# An antibody Fv against a Planctomycetota xylose isomerase

The starting design was an antibody Fv directed at a xylose isomerase from Planctomycetota, whose sequence here may cover only one domain. All structures and binding outcomes below came from computation, and none was measured experimentally.

Target: MNLEYAVDRLYEVGWLPMVGMELETLPDGRRYPSVLAVQREFARAGLELAIKHNLMFNCYRATWGPAGEPLDERHAADERHGTVVGACEREAAVYALAQLHEAQLRAAHSERQLASATA

Starting design: VH: DVQLVESGGGLVQPGGSRKLSCAASGFTFSKSSMHWVRQAPEMGLEWVAYIGISENYKYYGDTVKGRFTISRDNPKNTLFLQMTSLRSEDTAMYYCARVNIDYYTGFRRMDYWGQGTSVTVSS VL: NIMLTQSPSSLAVSAGERVTMSCKSTQSLVNTLNGGNFLAWYQQKPGQSPKLLIYWASNRESGVPDRFTGSGSGTDFTLTINSVQPEDLAVYYCHQMLLYQTFGGGTKLEIK

Backbone model:
Amino acid sequence: MNLEYAVDRLYEVGWLPMVGMELETLPDGRRYPSVLAVQREFARAGLELAIKHNLMFNCYRATWGPAGEPLDERHAADERHGTVVGACEREAAVYALAQLHEAQLRAAHSERQLASATA
Amino acid sequence: DVQLVESGGGLVQPGGSRKLSCAASGFTFSKSSMHWVRQAPEMGLEWVAYIGISENYKYYGDTVKGRFTISRDNPKNTLFLQMTSLRSEDTAMYYCARVNIDYYTGFRRMDYWGQGTSVTVSS
Amino acid sequence: NIMLTQSPSSLAVSAGERVTMSCKSTQSLVNTLNGGNFLAWYQQKPGQSPKLLIYWASNRESGVPDRFTGSGSGTDFTLTINSVQPEDLAVYYCHQMLLYQTFGGGTKLEIK
């Protein structure tokens, strides 16, 4: 379990704290979004995030995908789908948000890369 | 004081291999993402590779993908670039650079670069 | 890859003059989730490694003189040196810091 690694990854993919966002603070002063703030970010992007506690392994699975569609934990990650695991709800939520940021950057770059290769 | 020191350059035959090292000090290496950037003689800068705080996040420039491998040894504060199938166009000064993140704003920036190590691939 | 085109490729000015140089991207560098611009400027003096001047389009790195100003958003970015000094002789590079990164071709500044 390492919430600090999840927060590091979130900043690494270009997330910024925004005005009015509900933020929590690590002991070292780094700010990160609350679970509610993360869910609001997914909603603003037209997506849904569900976090489930896996009692067998005592971990949390965050699954996200287009709002209004059934969430599929086995769907391959892309700009509109993802699944991550964390040791607690906060960690899973932060990892999911980082996954969203990276996937959108990766998808845009992949489209650019494909066009360049075919030209 | 932040310090990045590249080593392992030198003369290499085409098709050869070479492993570059970057020794880091003066900051928490394990919490910084790292880059390799190169500069051919009298040319501009070209991004080569990126590694996150976790080795699960590695990305390569198109010109080196499949031939170069970035890695890190966090206990030893060392970044590596394994180069294989070297070509004359790989001749360059190779820099390592760190990414710093401002804890308050969240802005990330490539704020410190090493002095570089020179690789020459003679054709 | 996202391409960055810098102009002019070189210029020569007298000390004290105001200089502007351009960096244009083939794609917007705005993060659609937070509005940030992933564009930085570097100075490389002869025989030295690059030094960060400006990050996120307009934020001056600590220790960089206030005569250096970054501006612009989206696809069009500008570095301005308000009163050029002799020590500003360098090549200036723009850099996009998305996932797969790109540098511009550089603008060489010479002092007459």

Numbering is sequential along each chain, with no antibody numbering scheme. Binder residues are labelled heavy or light.

The heavy chain lay against the target helix carrying Y5, D8, R9 and E12, and its CDR-H3 reached target L16, R30 and R31. The light chain covered the target loop at G14 and L16 and the helix running from L100 past H109. Each design was built on, and compared with, the best one so far, called the parent.

## CDR-L1 and the tip of CDR-H3

Against the starting design, light T32->I with light L39->F was predicted to make a much better binder. Light T32 had only grazed target Q104, whereas isoleucine packed against it, plausibly because a larger nonpolar side chain could cover the glutamine's stem. Light position 39 made no lasting contact before or after. Light F38 also gained packing on target L105, and light I2 and L98 on target H109. Neither replacement was tested alone, and both were carried forward.

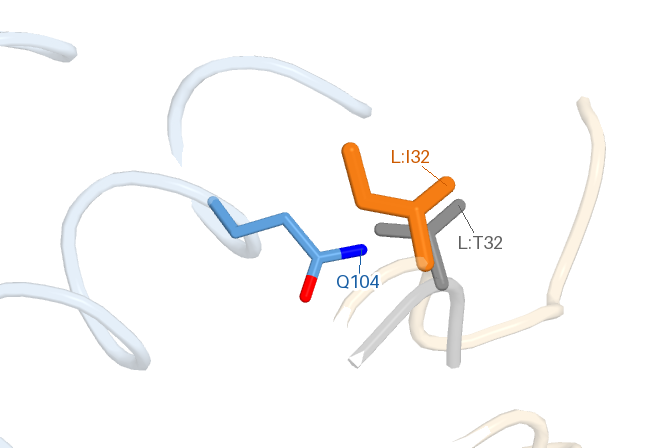
Light T32->I beside target Q104, with the old side chain gray, the new one orange and target residues blue. The close-ups each come from a single predicted structure, whose polar contacts are dashed; a bond that most other predictions lack is treated as absent in the text.

Carrying heavy T105->V and heavy G106->L, the binder was expected to attach far less firmly. The valine packed on target L16, but the leucine lost even the glycine's faint contact with target Y11 and W15 to P17. Heavy Y103 and Y104 lost their hold on target R30 and R31, and heavy S54 left target Y5. The loop may have needed glycine's small size or flexibility.

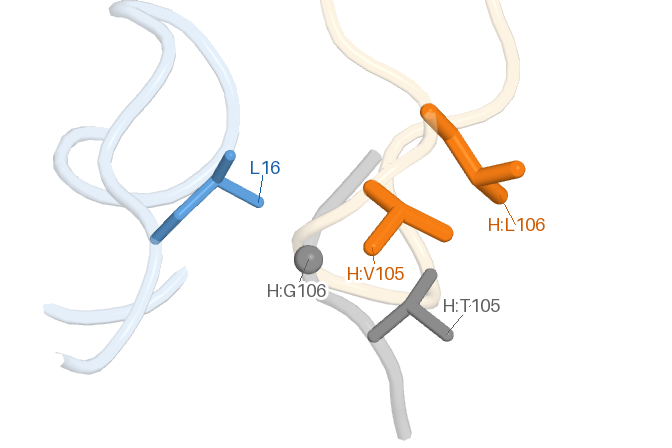
Heavy T105->V and G106->L near target L16, with the old binder laid onto the new pose.

## CDR-H2 and the light-chain loops

With heavy Y57->Q and light N34->D, predicted recognition of the target deteriorated sharply. The variant could not be placed reliably, so its contacts were unknown. In the parent, heavy Y57 had packed on target R9, while light N34 had hydrogen-bonded to the backbone of target G14 and packed on L16. Glutamine lacks the flat ring, and aspartate cannot donate a hydrogen bond as asparagine does, so either could have mattered.

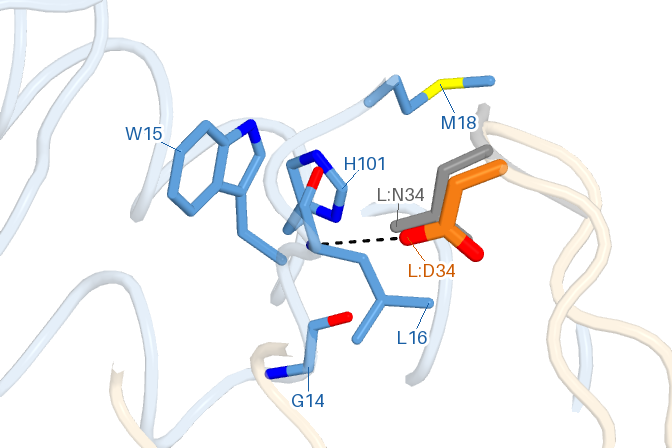
Light N34->D with target G14, W15, L16, M18 and H101.

For the variant with light Q27->M and light L33->A, computed affinity decreased greatly. No dependable binding arrangement emerged. Light Q27 had hydrogen-bonded to the backbone of target A108 and rested on E111 and R112, and light L33 had packed on target L100 and H101. Methionine gives up the amide and alanine most of the packing surface, both plausible costs.

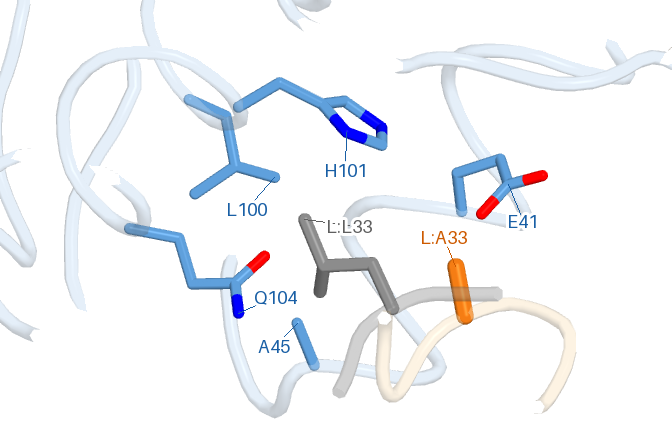
Light L33->A near target L100, H101 and Q104, with the variant laid onto the parent's pose.

With heavy I53->D and heavy F107->Y introduced, predicted affinity fell steeply. The variant's position was uncertain. Heavy I53 had packed on target Y5, D8 and E12, so aspartate would have brought a negative charge beside acidic residues. Heavy F107 had packed on target L16, a nonpolar partner with little to offer an added hydroxyl.

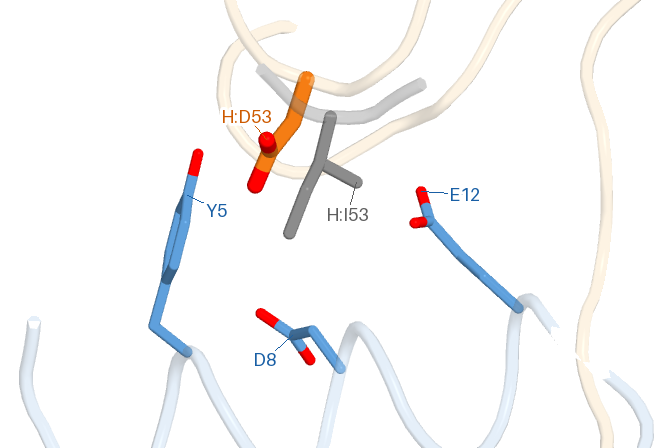
Heavy I53->D near target Y5, D8 and E12, with the variant laid onto the parent's pose.

The next design combined heavy Y50->G and light Q27->D, and modelled binding went far down. Glycine removed the hydrogen bond from heavy Y50 to target E12. The aspartate traded the contacts of light Q27 for a salt bridge with target R112. Heavy Y59 gained a bond to target R9 and light N34 reached target M18, but heavy F107 left target L16, light I2 left target H109, and light N31 lost its bond to target G14. The new charge pair apparently could not offset these losses.

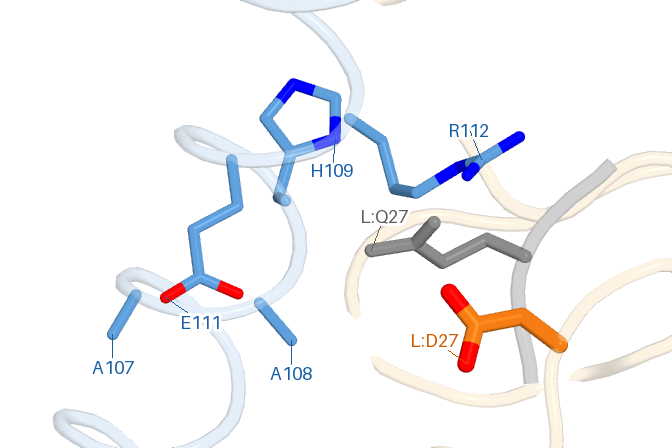
Light Q27->D with target A108, E111 and R112.

## The heavy-chain face around target E12

Against the parent, heavy G52->S, K58->I and Y104->G were predicted to leave a much poorer binder. Heavy position 52 still only brushed target E12, and position 58 still had no stable contact. Heavy Y104 had packed on target R31 and bonded to it through its own backbone, whereas glycine scarcely reached it. The ring may have steadied that backbone bond. Heavy Y57 gained packing on target E102, but packing on target Y5, E12 and H109 was lost elsewhere.

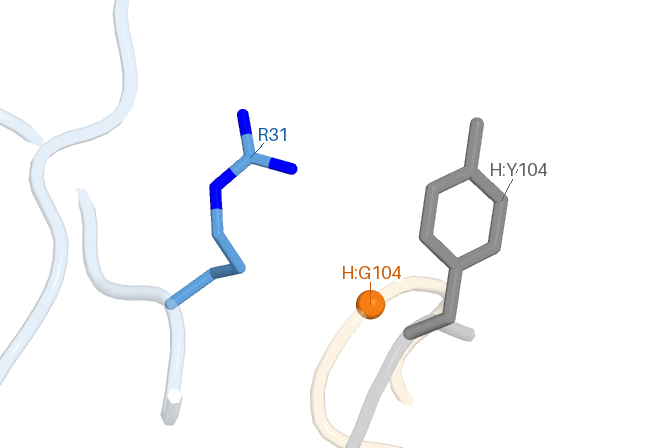
Heavy Y104->G beside target R31.

Carrying heavy Y50->N alone, the binder was expected to attach much less firmly. Asparagine, though polar, did not keep the bond to target E12, probably because it was too short. As with glycine here, heavy F107, light I2 and light N31 lost contacts, despite gains elsewhere on target R9, Y11 and L105. The repeated pattern suggested that the tyrosine helped seat both chains.

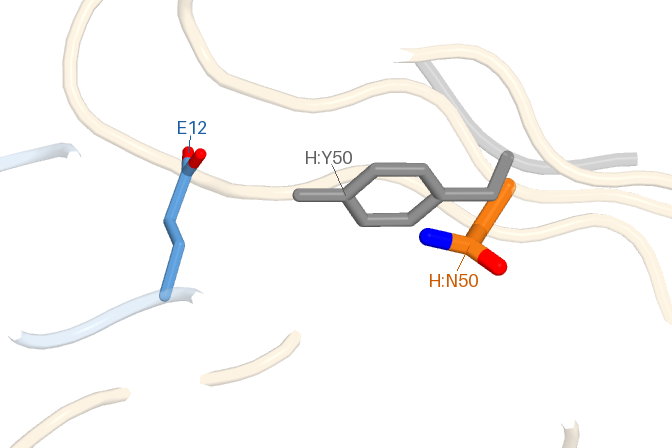
Heavy Y50->N beside target E12.

With heavy R108->N, predicted recognition improved. Arginine had packed on target E12 and hydrogen-bonded to its backbone, without forming a salt bridge. Asparagine bonded to the backbone of both target Y11 and E12, although light I32 lost its packing on target Q104. A compact amide seemed to suit this stretch of backbone better than a long, charged side chain. This design became the parent.

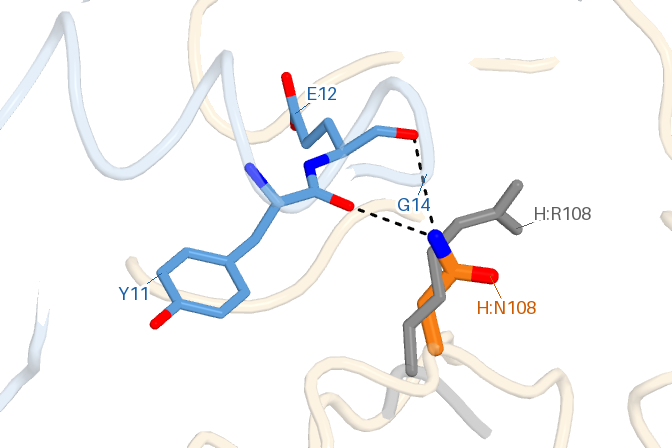
Heavy R108->N with target Y11, E12 and G14.

## The CDR-H3 edge and the helix around target Q104

For the variant with heavy K58->I, heavy Y104->G and light V30->R, computed affinity decreased sharply. It had no trustworthy placement. In the parent, heavy K58 had no regular partner, light V30 only skimmed target Q104, and heavy Y104 made its backbone bond to target R31. Losing the tyrosine was again the likeliest cause, but it was never separated from heavy K58->I.

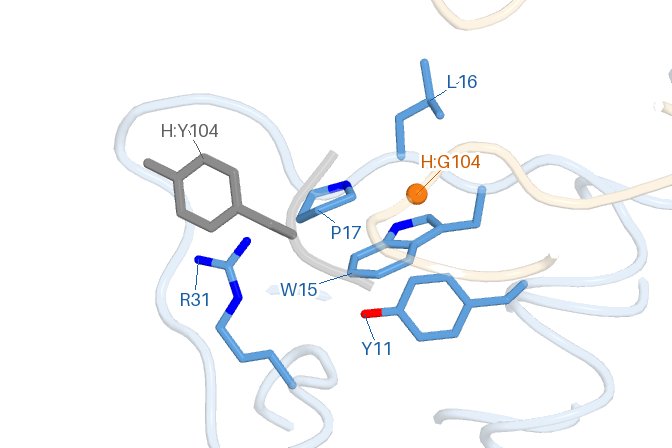
Heavy Y104->G near target P17 and R31, with the variant laid onto the parent's pose.

With heavy Y50->K, light S28->Q and light L33->N introduced, predicted affinity fell. Heavy Y50 was only marginally touching target E12 in this parent, and lysine did no more despite its complementary charge. Light position 28 stayed out of contact. Light N33 kept the leucine's packing on target H101 and hydrogen-bonded to Q104, but gave up packing on L100 and Q104. Light N31 lost its contacts with target H101 and Q104, while light N34 reached target M18. A polar bond may have been a poor trade for nonpolar coverage.

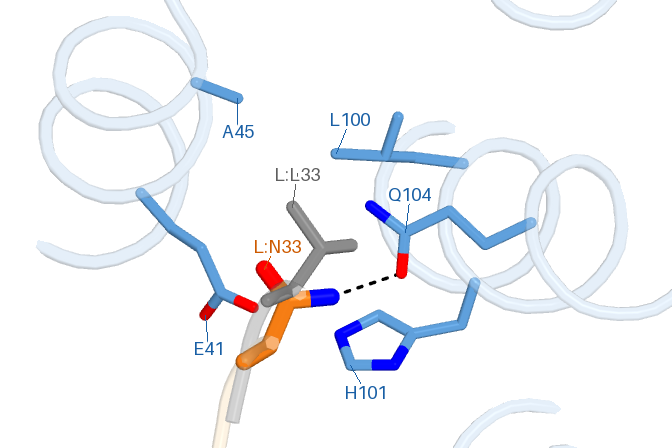
Light L33->N with target L100, H101 and Q104.

With light L98->I on its own, modelled binding went far down. The leucine had packed on target L105, and the variant could not be positioned with any certainty. Since the two side chains are isomers, shape was the likely cause: isoleucine branches next to the backbone and may not have fitted CDR-L3.

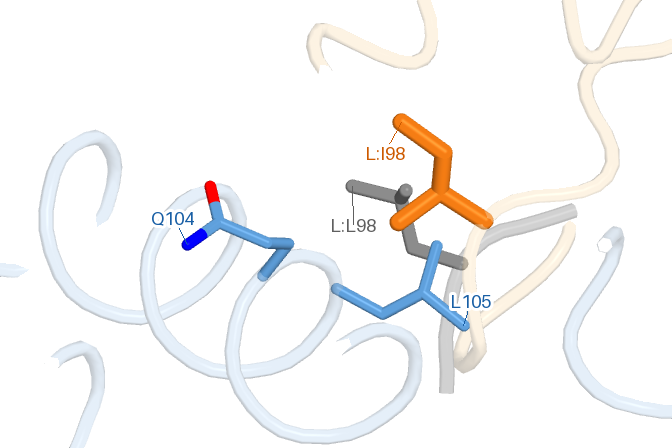
Light L98->I beside target Q104 and L105.

## The rim and the heavy-chain contacts near target D8

Against the parent, heavy G52->S, heavy N100->Y and light V30->R were predicted to give a better binder. The serine brushed target R9 as well as E12, heavy position 100 had no lasting contact either way, and light R30 lost the valine's faint contact with target Q104. These contacts did not explain the gain. Heavy G52->S and light V30->R had each appeared in a much poorer design, so those earlier losses had not ruled them out. All three replacements were carried forward.

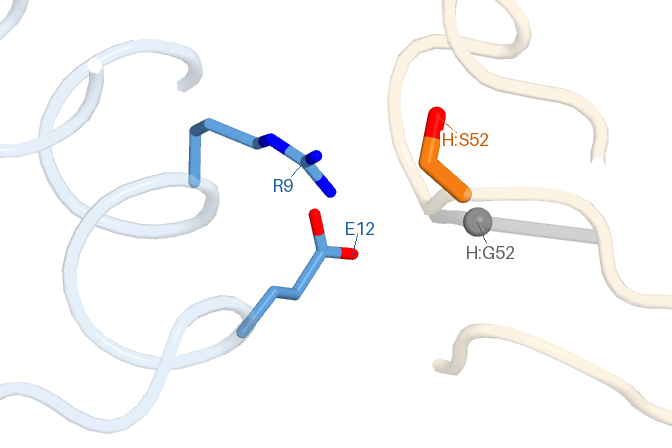
Heavy G52->S with target R9 and E12.

Carrying heavy Y103->A and light G36->L, the binder was expected to attach far less firmly. No reliable pose was obtained. Heavy Y103 had hydrogen-bonded to target D8, made a backbone bond to Y11, and packed on Y11 and R30. Alanine offers neither the ring nor the hydroxyl. Light G36 had just grazed target L16, where leucine might have crowded the loop.

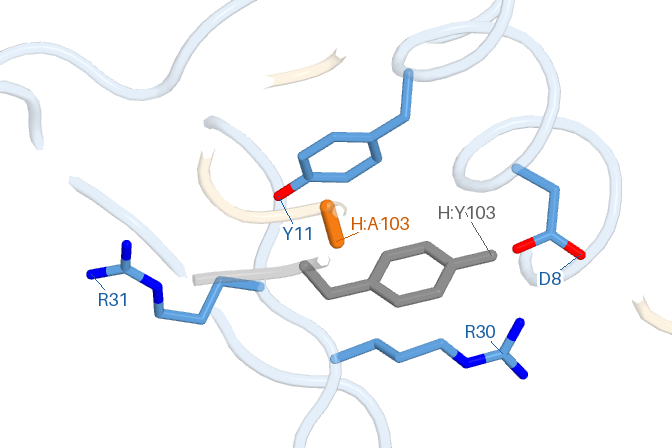
Heavy Y103->A near target D8, Y11 and R30, with the variant laid onto the parent's pose.

With heavy I53->L, heavy F107->Y and light N31->D, predicted recognition deteriorated greatly. Again the pose was unresolved. Leucine would have reshaped the packing of heavy I53 on target Y5, D8 and E12, and the tyrosine would again have added a hydroxyl near target L16. Aspartate added charge where light N31 had lightly touched target G14, H101 and Q104. The loss could not be assigned among them.

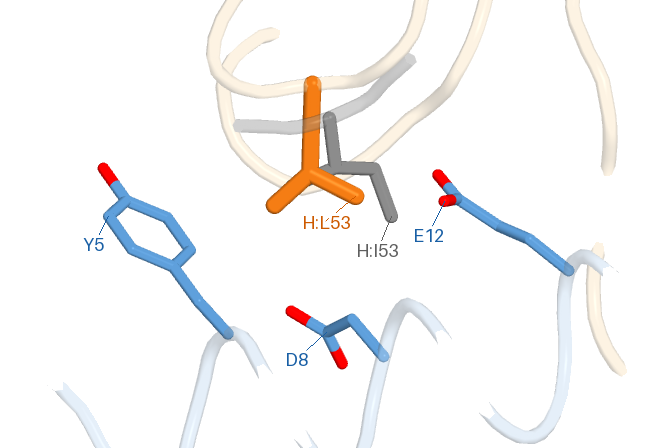
Heavy I53->L near target Y5, D8 and E12, with the variant laid onto the parent's pose.

## The resulting design

The best design carried light V30->R, T32->I and L39->F, and heavy G52->S, N100->Y and R108->N. It was predicted to bind far better than the start, with a confidently modelled interface.

Final design: VH: DVQLVESGGGLVQPGGSRKLSCAASGFTFSKSSMHWVRQAPEMGLEWVAYISISENYKYYGDTVKGRFTISRDNPKNTLFLQMTSLRSEDTAMYYCARVYIDYYTGFNRMDYWGQGTSVTVSS VL: NIMLTQSPSSLAVSAGERVTMSCKSTQSLRNILNGGNFFAWYQQKPGQSPKLLIYWASNRESGVPDRFTGSGSGTDFTLTINSVQPEDLAVYYCHQMLLYQTFGGGTKLEIK

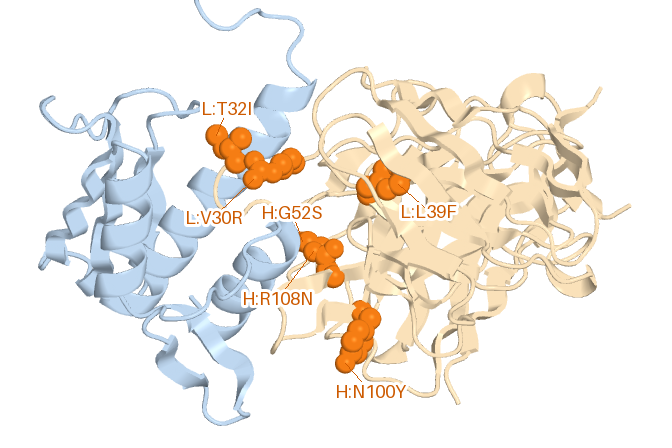
The whole final complex, with the target pale blue, the binder pale orange and the side chains that differ from the start as orange spheres.

## What this target wants

Along target Y5 to E12, the predictions favored branched nonpolar packing from heavy I53, aromatic residues at heavy 50, 57 and 103, and a short amide at heavy 108, which bonded to the backbone of target Y11 in the final design. Target R31 was held by heavy Y104. The loop at target G14 and L16 suited the amide of light N34 and the rings of heavy F107 and light W56. The helix from target L100 to H109 mainly took nonpolar cover from light I32, L33, F38, L98, L99 and Y100.

The predictions argued against shortening the contacting tyrosines, enlarging the loop glycines at heavy 106 and light 36, or introducing aspartate at the contacts tried. Even isoleucine at light 98 was disfavored. Only heavy Y50->N, heavy R108->N and light L98->I were tested singly, so the other preferences remain inferences from contacts and combined replacements.